# Side-chain swaps in a minibinder against a Pantoea YjbF family lipoprotein

The target is a YjbF family lipoprotein from Pantoea.

Target sequence: MRQLPLLLACLLLQACTQTQKGLEQTLILAVNGPDDVTVTDQQVNALPYASLYARLNDGPRIFVVLGYNEAGQQKWVTQDQAMLVTQHGRLVKTLGLPDNLLSVTNLQQDPLADSLHLRNGASWTRIVQWTEQGNVRGGTVRSTFQRGTDEVLTVAGNRIACRVWHEQVSLDSSNREWENTFWIDNSSGDVVQAHQMLAADAFPVETTILKPAKS

Starting binder sequence: MEEVLRQMARLLKKKIKEAAASGGEIDIEKVKEEFKEKAKEILEEHPDVNPLLVSFMEAIAVNFLIDKAGDEDVAKETEEELVKLLSINEYAKQ

Predicted starting complex, target first:
């Protein structure tokens, strides 16, 4: 007689514990938006996606996965359902952010397309469109690349020997200038880290590859 | 896991067809809420599935819809093709 209530309590505790763990995991994902995200190597490897850390503007570091590829562009997806589109590591479009990069032309002339053969003074021009406070802006931008100091990045326990390129950018018919920086894996030519501006001289975007896409 | 992928893919297919019928117009906030509700249903029905995986399936589906709204070729995608989009074996392995 007395052992039946104890068995019922044990069963209720087990059911409650399992439900509570599920809710706690969901709440952790929902509440961690303002703080930097850190994923373990085990969590990265358990997910079936290529991934990166990103920092968008003045926000916290977030974990981002490769959702799909199309026409040589990688479509990176955030948990907040934003999308970052890259080509050769260059940000070329965004969706779902407060300000968005709308388009970049002339991508076949981007020096990053042949990154291991970049030289000091390499240059290109393109037309860029973006938003600022909901208003569409655009213009011709001009870039010149300058080699920086070589660096070794440690990412998810892997050491990556990188050459670093600084891209000096100016918007025609303005005094707006900014710098993009790309860390390029010496062995593959892939961009593994980038600091680049989304909206002309504003809205910094930082990315660091955690798990590259498999070929 | 296959049932989880199919539930998300079915909602995605429904929304793609609705967007095509509306000339590419979508109510982004309503769509996001519908996918959020679907993800919640999936996690309640499958409590041993990794919640982070379901979260990213949701985000991929929503972004694919927004990116491809009104695309006539995309409107022809089958449920099985959308399951492959959301799965690990075609897009994550690039």
């Amino acid at each position: 007689m007395r052992q039946l209530p104890l068995l019922l309590a044990c069963l209720l505790l087990q059911a409650c514990t399992q439900t509570q763990k599920g809710l706690e995991q969901t709440l952790i994902l929902a509440v961690n938006g303002p703080d930097d995200v850190t994923v373990t190597d085990q969590q990265v490897n358990a997910l079936p996606y290529a991934s990166l850390y990103a920092r968008l503007n003045d926000g916290p570091r977030i974990f981002v996965v490769l959702g799909y590829n199309e026409a040589g562009q990688q479509k990176w997806v955030t948990q907040d359902q934003a999308m970052l589109v890259t080509q050769h590591g260059r940000l070329v479009k965004t969706l779902g952010l407060p300000d968005n990069l709308l388009s970049v032309t002339n991508l076949q002339q981007d020096p990053l397309a042949d990154s291991l053969h970049l030289r000091n003074g390499a240059s290109w021009t393109r037309i860029v469109q973006w938003t600022e406070q909901g208003n569409v802006r655009g213009g011709t931008v001009r870039s010149t690349f300058q080699r920086g100091t070589d660096e070794v990045l440690t990412v998810a326990g892997n050491r990556i020997a990188c050459r670093v390129w600084h891209e000096q950018v100016s918007l025609d018919s303005s005094n707006r200038e900014w710098e993009n920086t790309f860390w390029i894996d010496n062995s593959s030519g892939d961009v593994v880290q980038a600091h680049q501006m989304l909206a002309a001289d504003a809205f910094p975007v930082e990315t660091t590859i955690l798990k590259p896409a498999k070929s | 896991m296959e049932e989880v992928l199919r539930q998300m893919a079915r909602l995605l297919k429904k929304k793609i067809k609705e967007a095509a019928a509306s000339g590419g117009e979508i109510d982004i906030e309503k769509v996001k809420e519908e996918f959020k509700e679907k993800a919640k249903e999936i996690l309640e029905e499958h409590p041993d599935v990794n919640p982070l995986l379901v979260s990213f399936m949701e985000a991929i589906a929503v972004n694919f819809l927004i990116d491809k709204a009104g695309d006539e070729d995309v409107a022809k995608e089958t449920e099985e093709e959308l399951v492959k989009l959301l799965s690990i074996n075609e897009y994550a392995k690039q």

All structures and binding outcomes described here are predicted by computation, and none has been measured.

## Trial 1: I60->F

The swap I60->F, in binder helix 3, lowers computed binding relative to the starting design, which remains the parent. Isoleucine rests against target Y49, G67 and V77, whereas phenylalanine meets G67 and Y68. The binder shifts, and its L85 loses contact with target Y68, suggesting that the ring fits this site poorly.

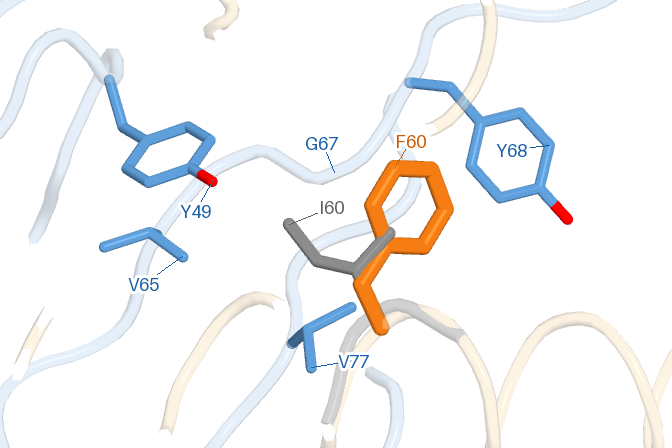
Binder swap I60->F, with the old side chain in gray, the new one in orange, and target Y49, V65, G67, Y68 and V77 in blue. Dashes in these pictures mark polar contacts in a single prediction; the text follows the consensus of the predictions, so the two can differ.

## Trial 2: L52->F and I66->A

Together, L52->F and I66->A in helix 3 are predicted to be strongly deleterious. In the parent, binder L52 lies against target L47, and binder I66 grazes target L95. The variant cannot be placed reliably on the target, so its contacts are unknown and neither swap can be singled out. Both are dropped.

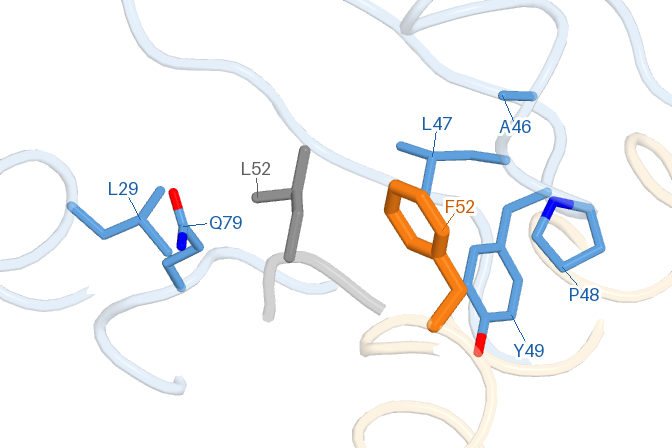
L52->F, with the variant overlaid on the parent's pose, near target L29, A46, L47, P48, Y49 and Q79.

## Trial 3: A59->G and A92->S

Computed binding goes down with A59->G and A92->S, and the parent stands. Binder A59 in helix 3 sits against target Q81, while glycine only skims V77 and Q81. Binder loop position 92 stays in marginal contact with the target's C-terminus, and binder Y91 gains contact with target A50. Glycine removes a methyl group and may loosen the helix, but the trial does not separate the two swaps.

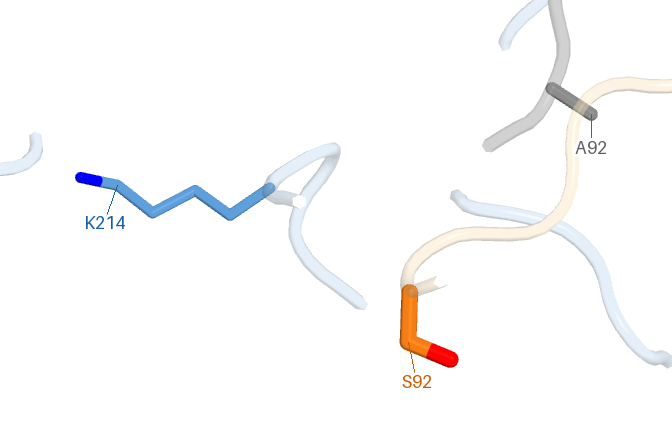
A92->S beside target K214, with the parent overlaid on the new pose.

## Trial 4: L43->V and P51->Y

The pair L43->V and P51->Y is predicted to be neutral and is not kept. Position 43 in binder helix 2 makes no consistent target contact with either side chain. In helix 3, proline brushes target L29, while tyrosine settles against target E24. Binder Y91 also reaches target K211, yet these additions bring no evident net gain.

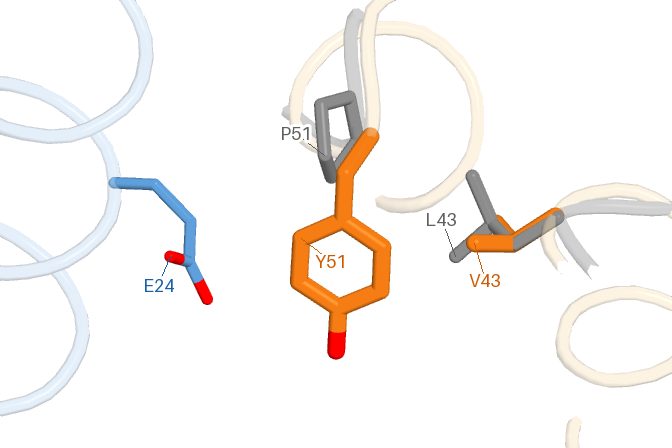
P51->Y and L43->V with target E24, the parent overlaid on the new pose.

## Trial 5: A92->R

Computed binding holds about level with A92->R, so the parent is unchanged. The loop alanine lightly touches target A50, A213 and K214. In a shifted pose, arginine forms a salt bridge with target D190 and lies against target P212, with a hydrogen bond between their backbones. The richer contacts do not explain the flat result, although the cost of ordering a flexible tail might offset them.

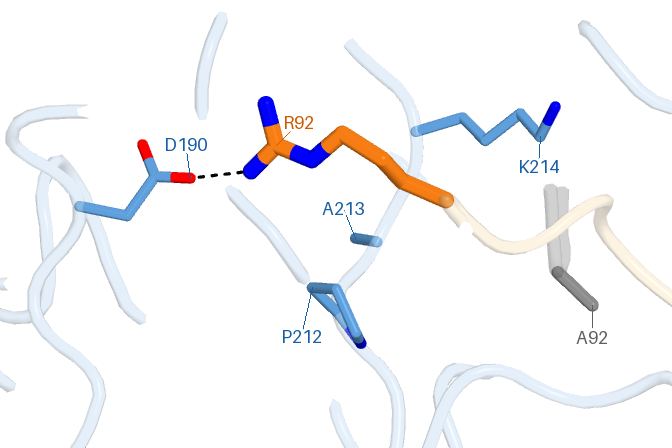
A92->R near target D190, P212, A213 and K214, with the parent overlaid on the new pose.

## Trial 6: I88->G

With I88->G, computed binding goes up sharply, and the variant becomes the parent. In the loop after binder helix 4, isoleucine grazes target P48, and glycine is in similarly faint contact with P48 and Y49. These contacts do not account for so large a change. Glycine's small size and backbone freedom may let the loop lie more comfortably along the target.

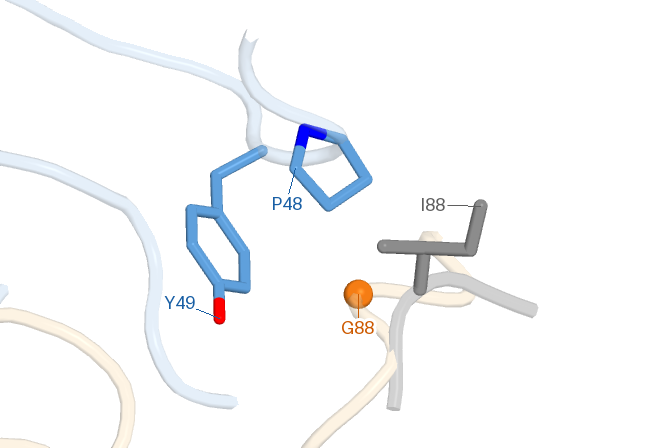
I88->G beside target P48 and Y49.

## Trial 7: Y91->D

Against the parent carrying G88, Y91->D is predicted to be neutral and is not retained. Neither side chain holds a persistent target contact from this binder loop position, which is consistent with tolerance of both an aromatic ring and a negative charge.

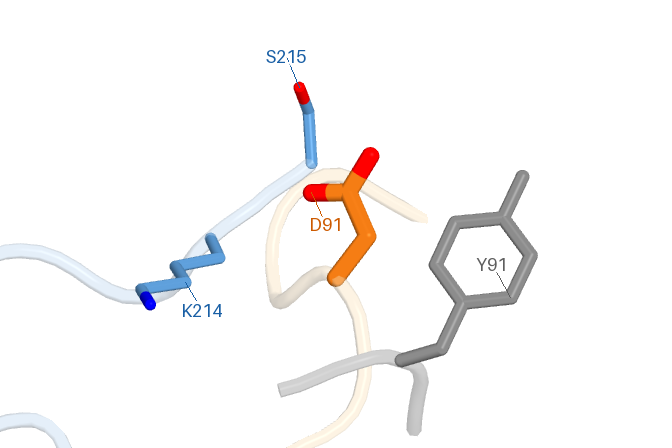
Y91->D with target K214 and S215.

## Trial 8: I66->V

The helix 3 swap I66->V leaves computed binding essentially unchanged, and the parent keeps isoleucine. Both side chains only skim target L95, so the carbon removed probably contributes little to the interface.

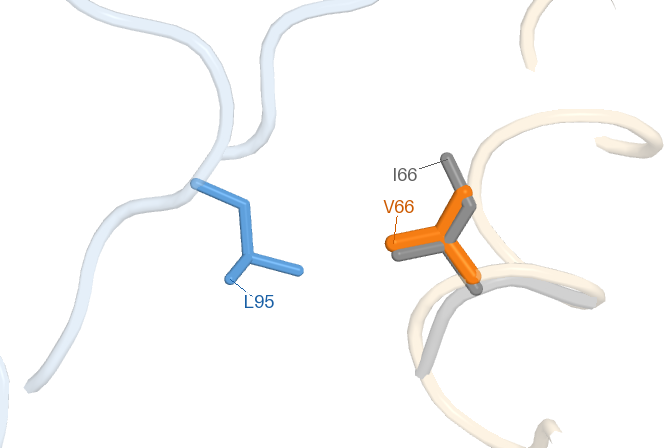
I66->V beside target L95.

## Trial 9: G88->Y

Computed binding goes down with G88->Y, so glycine stays. Tyrosine presses against target P48, where glycine only brushes P48 and Y49. Several helix 3 contacts rearrange, and binder D67 gains a salt bridge to target K93, but the backbone hydrogen bond from binder L86 to target Y49 disappears. Since isoleucine and tyrosine both trail glycine, bulk here may hinder the approach of the neighboring backbone.

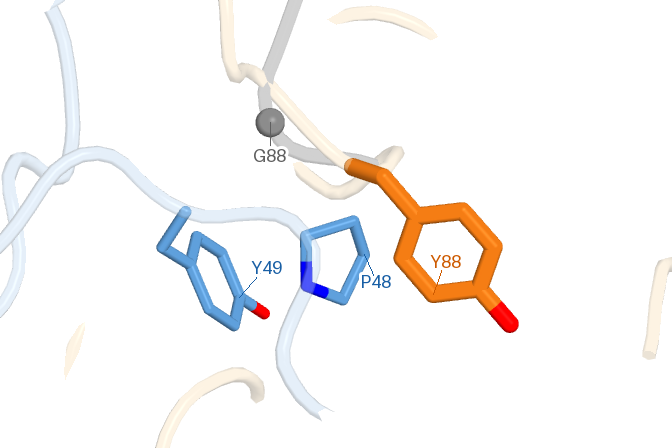
G88->Y beside target P48 and Y49.

## Trial 10: N50->I

The swap N50->I is predicted to be severely deleterious and is discarded. Binder N50, in the loop just before helix 3, has only faint contact with target L47, and the variant yields no dependable bound arrangement. Contacts therefore offer no explanation. Asparagine often caps the start of a helix through a side-chain hydrogen bond, a possible role that isoleucine could not fill.

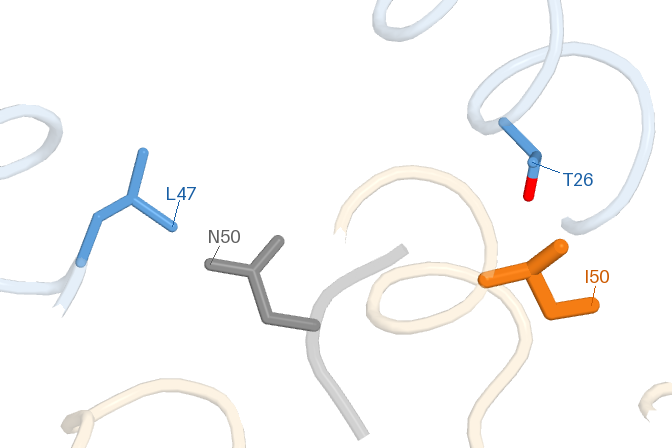
N50->I near target T26 and L47, with the variant overlaid on the parent's pose.

## Trial 11: I60->L

The swap I60->L brings computed binding down and is not kept. In this parent, isoleucine contacts target Y49 and G67, while leucine contacts G67 and Y68. Phenylalanine makes the same exchange of target Y49 for Y68. Because leucine and isoleucine are isomers, the likely issue is shape, with isoleucine's branch near the backbone better placed to meet target Y49.

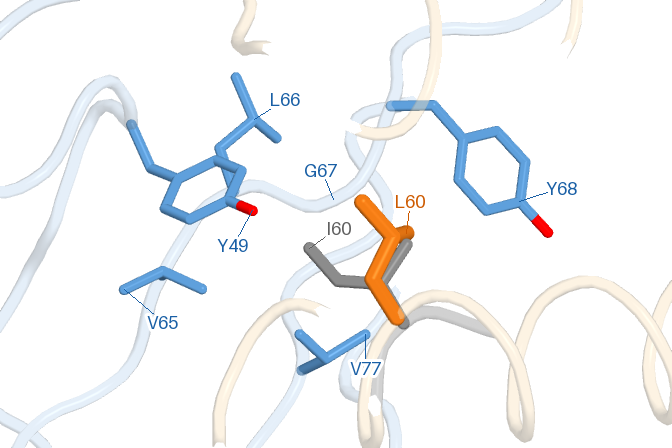
I60->L among target Y49, V65, L66, G67, Y68 and V77.

## Trial 12: L43->T and F56->H

Combining L43->T with F56->H is predicted to be deleterious, and the parent stands. Binder position 43 again has no lasting target contact. Binder F56 in helix 3 nestles against target F63, V65, T78 and Q79, and histidine trades T78 for Y49. Binder E58 and N63 lose their hydrogen bonds to target Q81, although binder K32 and N63 gain packing there. A more polar ring on a largely hydrophobic patch is a plausible cause, but an effect of L43->T cannot be excluded.

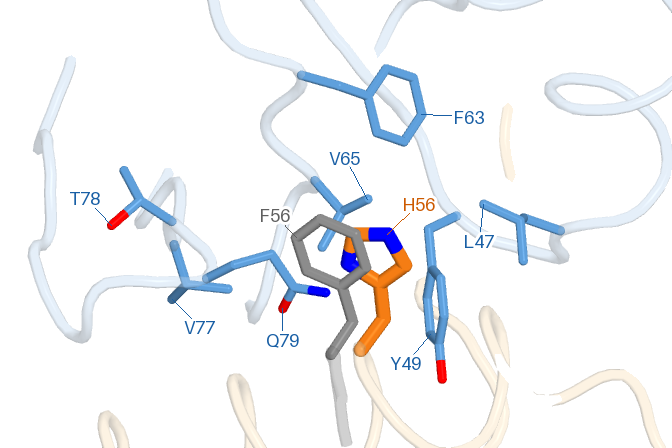
F56->H among target L47, Y49, F63, V65, V77, T78 and Q79.

## Trial 13: L52->G and L85->I

Computed binding falls with L52->G and L85->I, and neither is carried forward. Binder L52 rests on target L47, whereas glycine merely skirts L27, L47 and Q79. In helix 4, binder L85 leans on target Y68, which isoleucine hardly reaches. Binder F56 also loses target T78, while binder Y91 gains target K214. Weaker packing at either swapped position could underlie the decline.

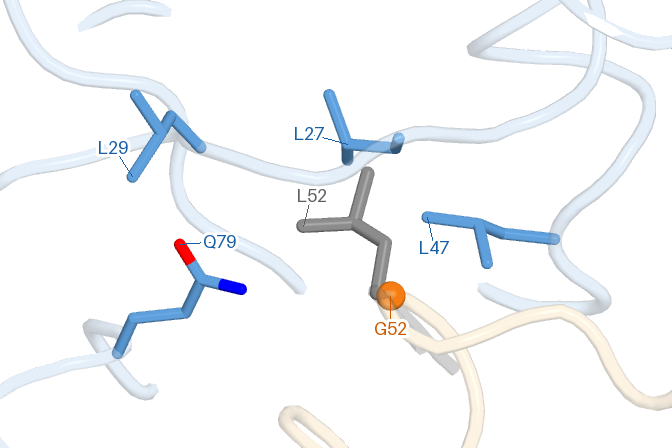
L52->G near target L27, L29, L47 and Q79.

## Trial 14: F56->N

On its own, F56->N sends computed binding far down, so phenylalanine stays. Asparagine contacts target Y49 and V65 and hydrogen bonds to Q79, but gives up the ring's contacts with target F63 and T78. The pose moves, binder E58 and N63 lose their hydrogen bonds to target Q81, and binder N63 leaves target M83. The histidine variant loses the same bonds, suggesting that a large nonpolar ring helps seat helix 3.

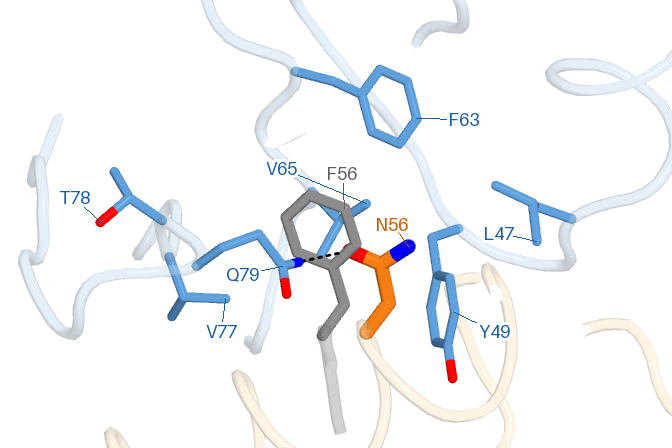
F56->N among target L47, Y49, F63, V65, V77, T78 and Q79.

## Trial 15: I60->D

The swap I60->D is predicted to be highly deleterious and is dropped. Aspartate keeps isoleucine's contact with target G67 but loses Y49. Binder F56 and L85 part from target T78 and Y68, respectively, and new contacts with target Q81 and K93 do not compensate. Every replacement of binder I60 loses target Y49, and the larger penalty here probably reflects burial of a charge in nonpolar surroundings.

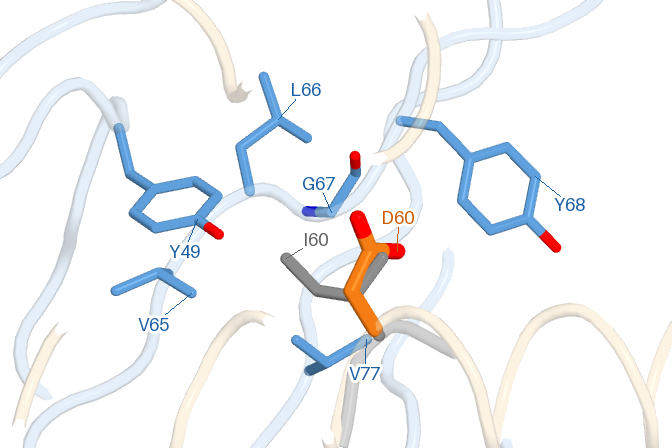
I60->D among target Y49, V65, L66, G67, Y68 and V77.

## Trial 16: Y91->Q

Computed binding is about the same with Y91->Q, and the parent is retained. Tyrosine has no stable partner on the target, and glutamine only brushes target A213 and K214. As with aspartate, the identity of this loop side chain appears to matter little.

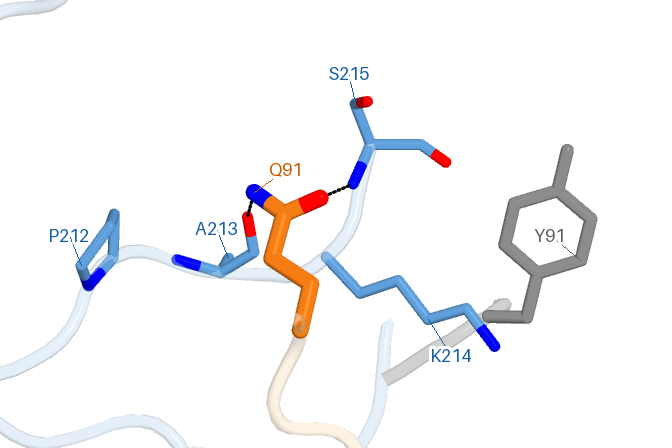
Y91->Q near target P212, A213, K214 and S215, with the parent overlaid on the new pose.

## Trial 17: M57->W and E90->D

The pair M57->W and E90->D is predicted to be beneficial, and the variant becomes the parent. At position 57 in helix 3, methionine and tryptophan both graze target Y49. In the binder loop, E90 contacts target A213 and K214, while the shorter aspartate keeps only K214. Elsewhere, binder F56 gains target L47, binder N63 gains packing against target Q81, and binder D67 forms a salt bridge with target K93. The benefit may come from better seating of helix 3, but cannot be assigned to either swap.

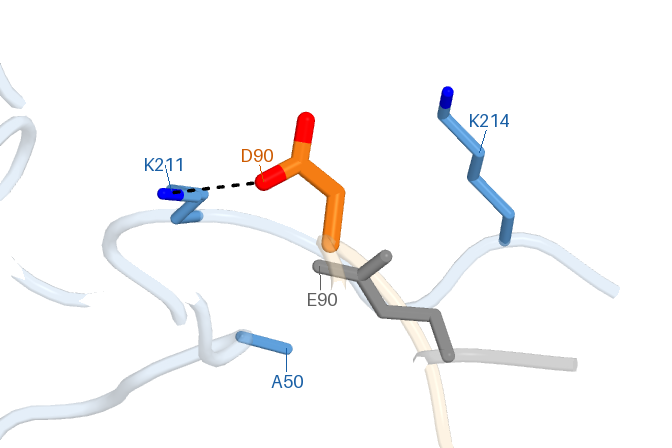
E90->D near target A50, K211 and K214, with the previous parent overlaid on the new pose.

## Trial 18: F64->I and D90->Y

With F64->I and D90->Y, computed binding goes down, and both are discarded. In helix 3, isoleucine still meets target Y68, though without phenylalanine's aromatic face. Binder Y90 abandons target K214 and only skims target N69. Binder F56 gains target Y49, and packing against target Q81 passes from binder N63 to A59. Losing the ring, or the negative charge near a lysine, could be responsible.

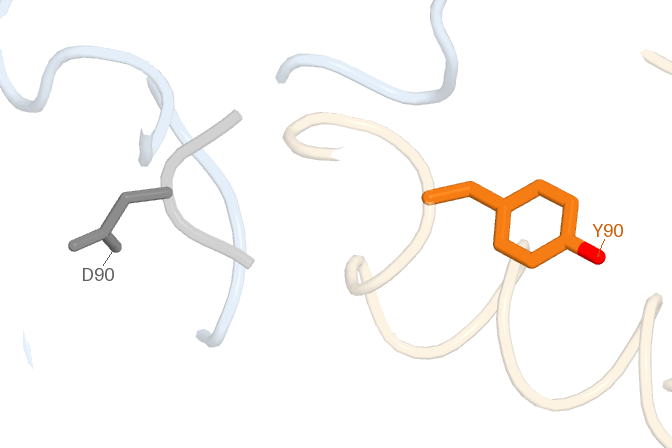
D90->Y, with the parent overlaid on the new pose and no target residue close enough to draw.

## Best design and what the target favors

The best design carries M57->W, I88->G and E90->D. Its computed binding is far above that of the starting design, and its interface is predicted with confidence.

Final binder sequence: MEEVLRQMARLLKKKIKEAAASGGEIDIEKVKEEFKEKAKEILEEHPDVNPLLVSFWEAIAVNFLIDKAGDEDVAKETEEELVKLLSGNDYAKQ

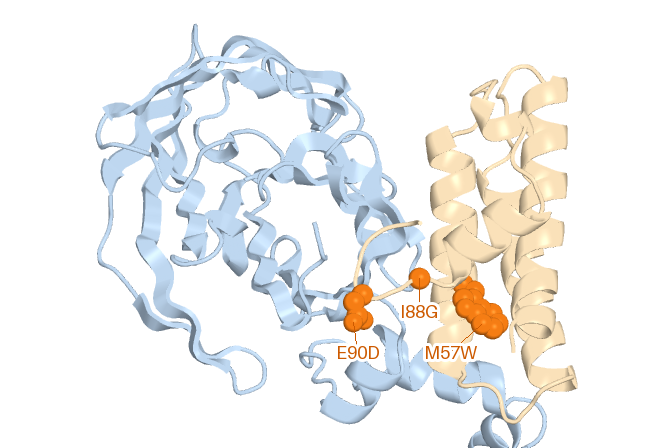
The whole final complex, with the target in pale blue, the binder in pale orange, and side chains that differ from the start as orange spheres.

The predictions favor a binder whose helix 3 lays a closely fitted hydrophobic face across the target's strands and its L47 to Y49 loop. The clearest preferences are binder phenylalanine 56, over target F63 and V65, and isoleucine 60, against target Y49 and G67. Binder L52, A59, F64 and L85 also appear worth keeping, although the evidence comes only from paired swaps.

Polar contacts border this face in the model. Binder S55 hydrogen bonds to target Q79, and binder E58 and N63 to target Q81. Binder D67 forms salt bridges with target K75 and K93, and binder K68 with target E70. No trial tests these positions directly.

After helix 4, the predictions favor glycine at binder position 88, with the nearby L86 and N89 backbones hydrogen bonding to target Y49 and P48, respectively. Binder W57 and D90 are favored as a pair, while the single swaps tried at 66, 91 and 92 change little. The predictions argue against polar replacements at binder position 56, a different shape or a charge at 60, bulk at 88, and isoleucine in place of N50.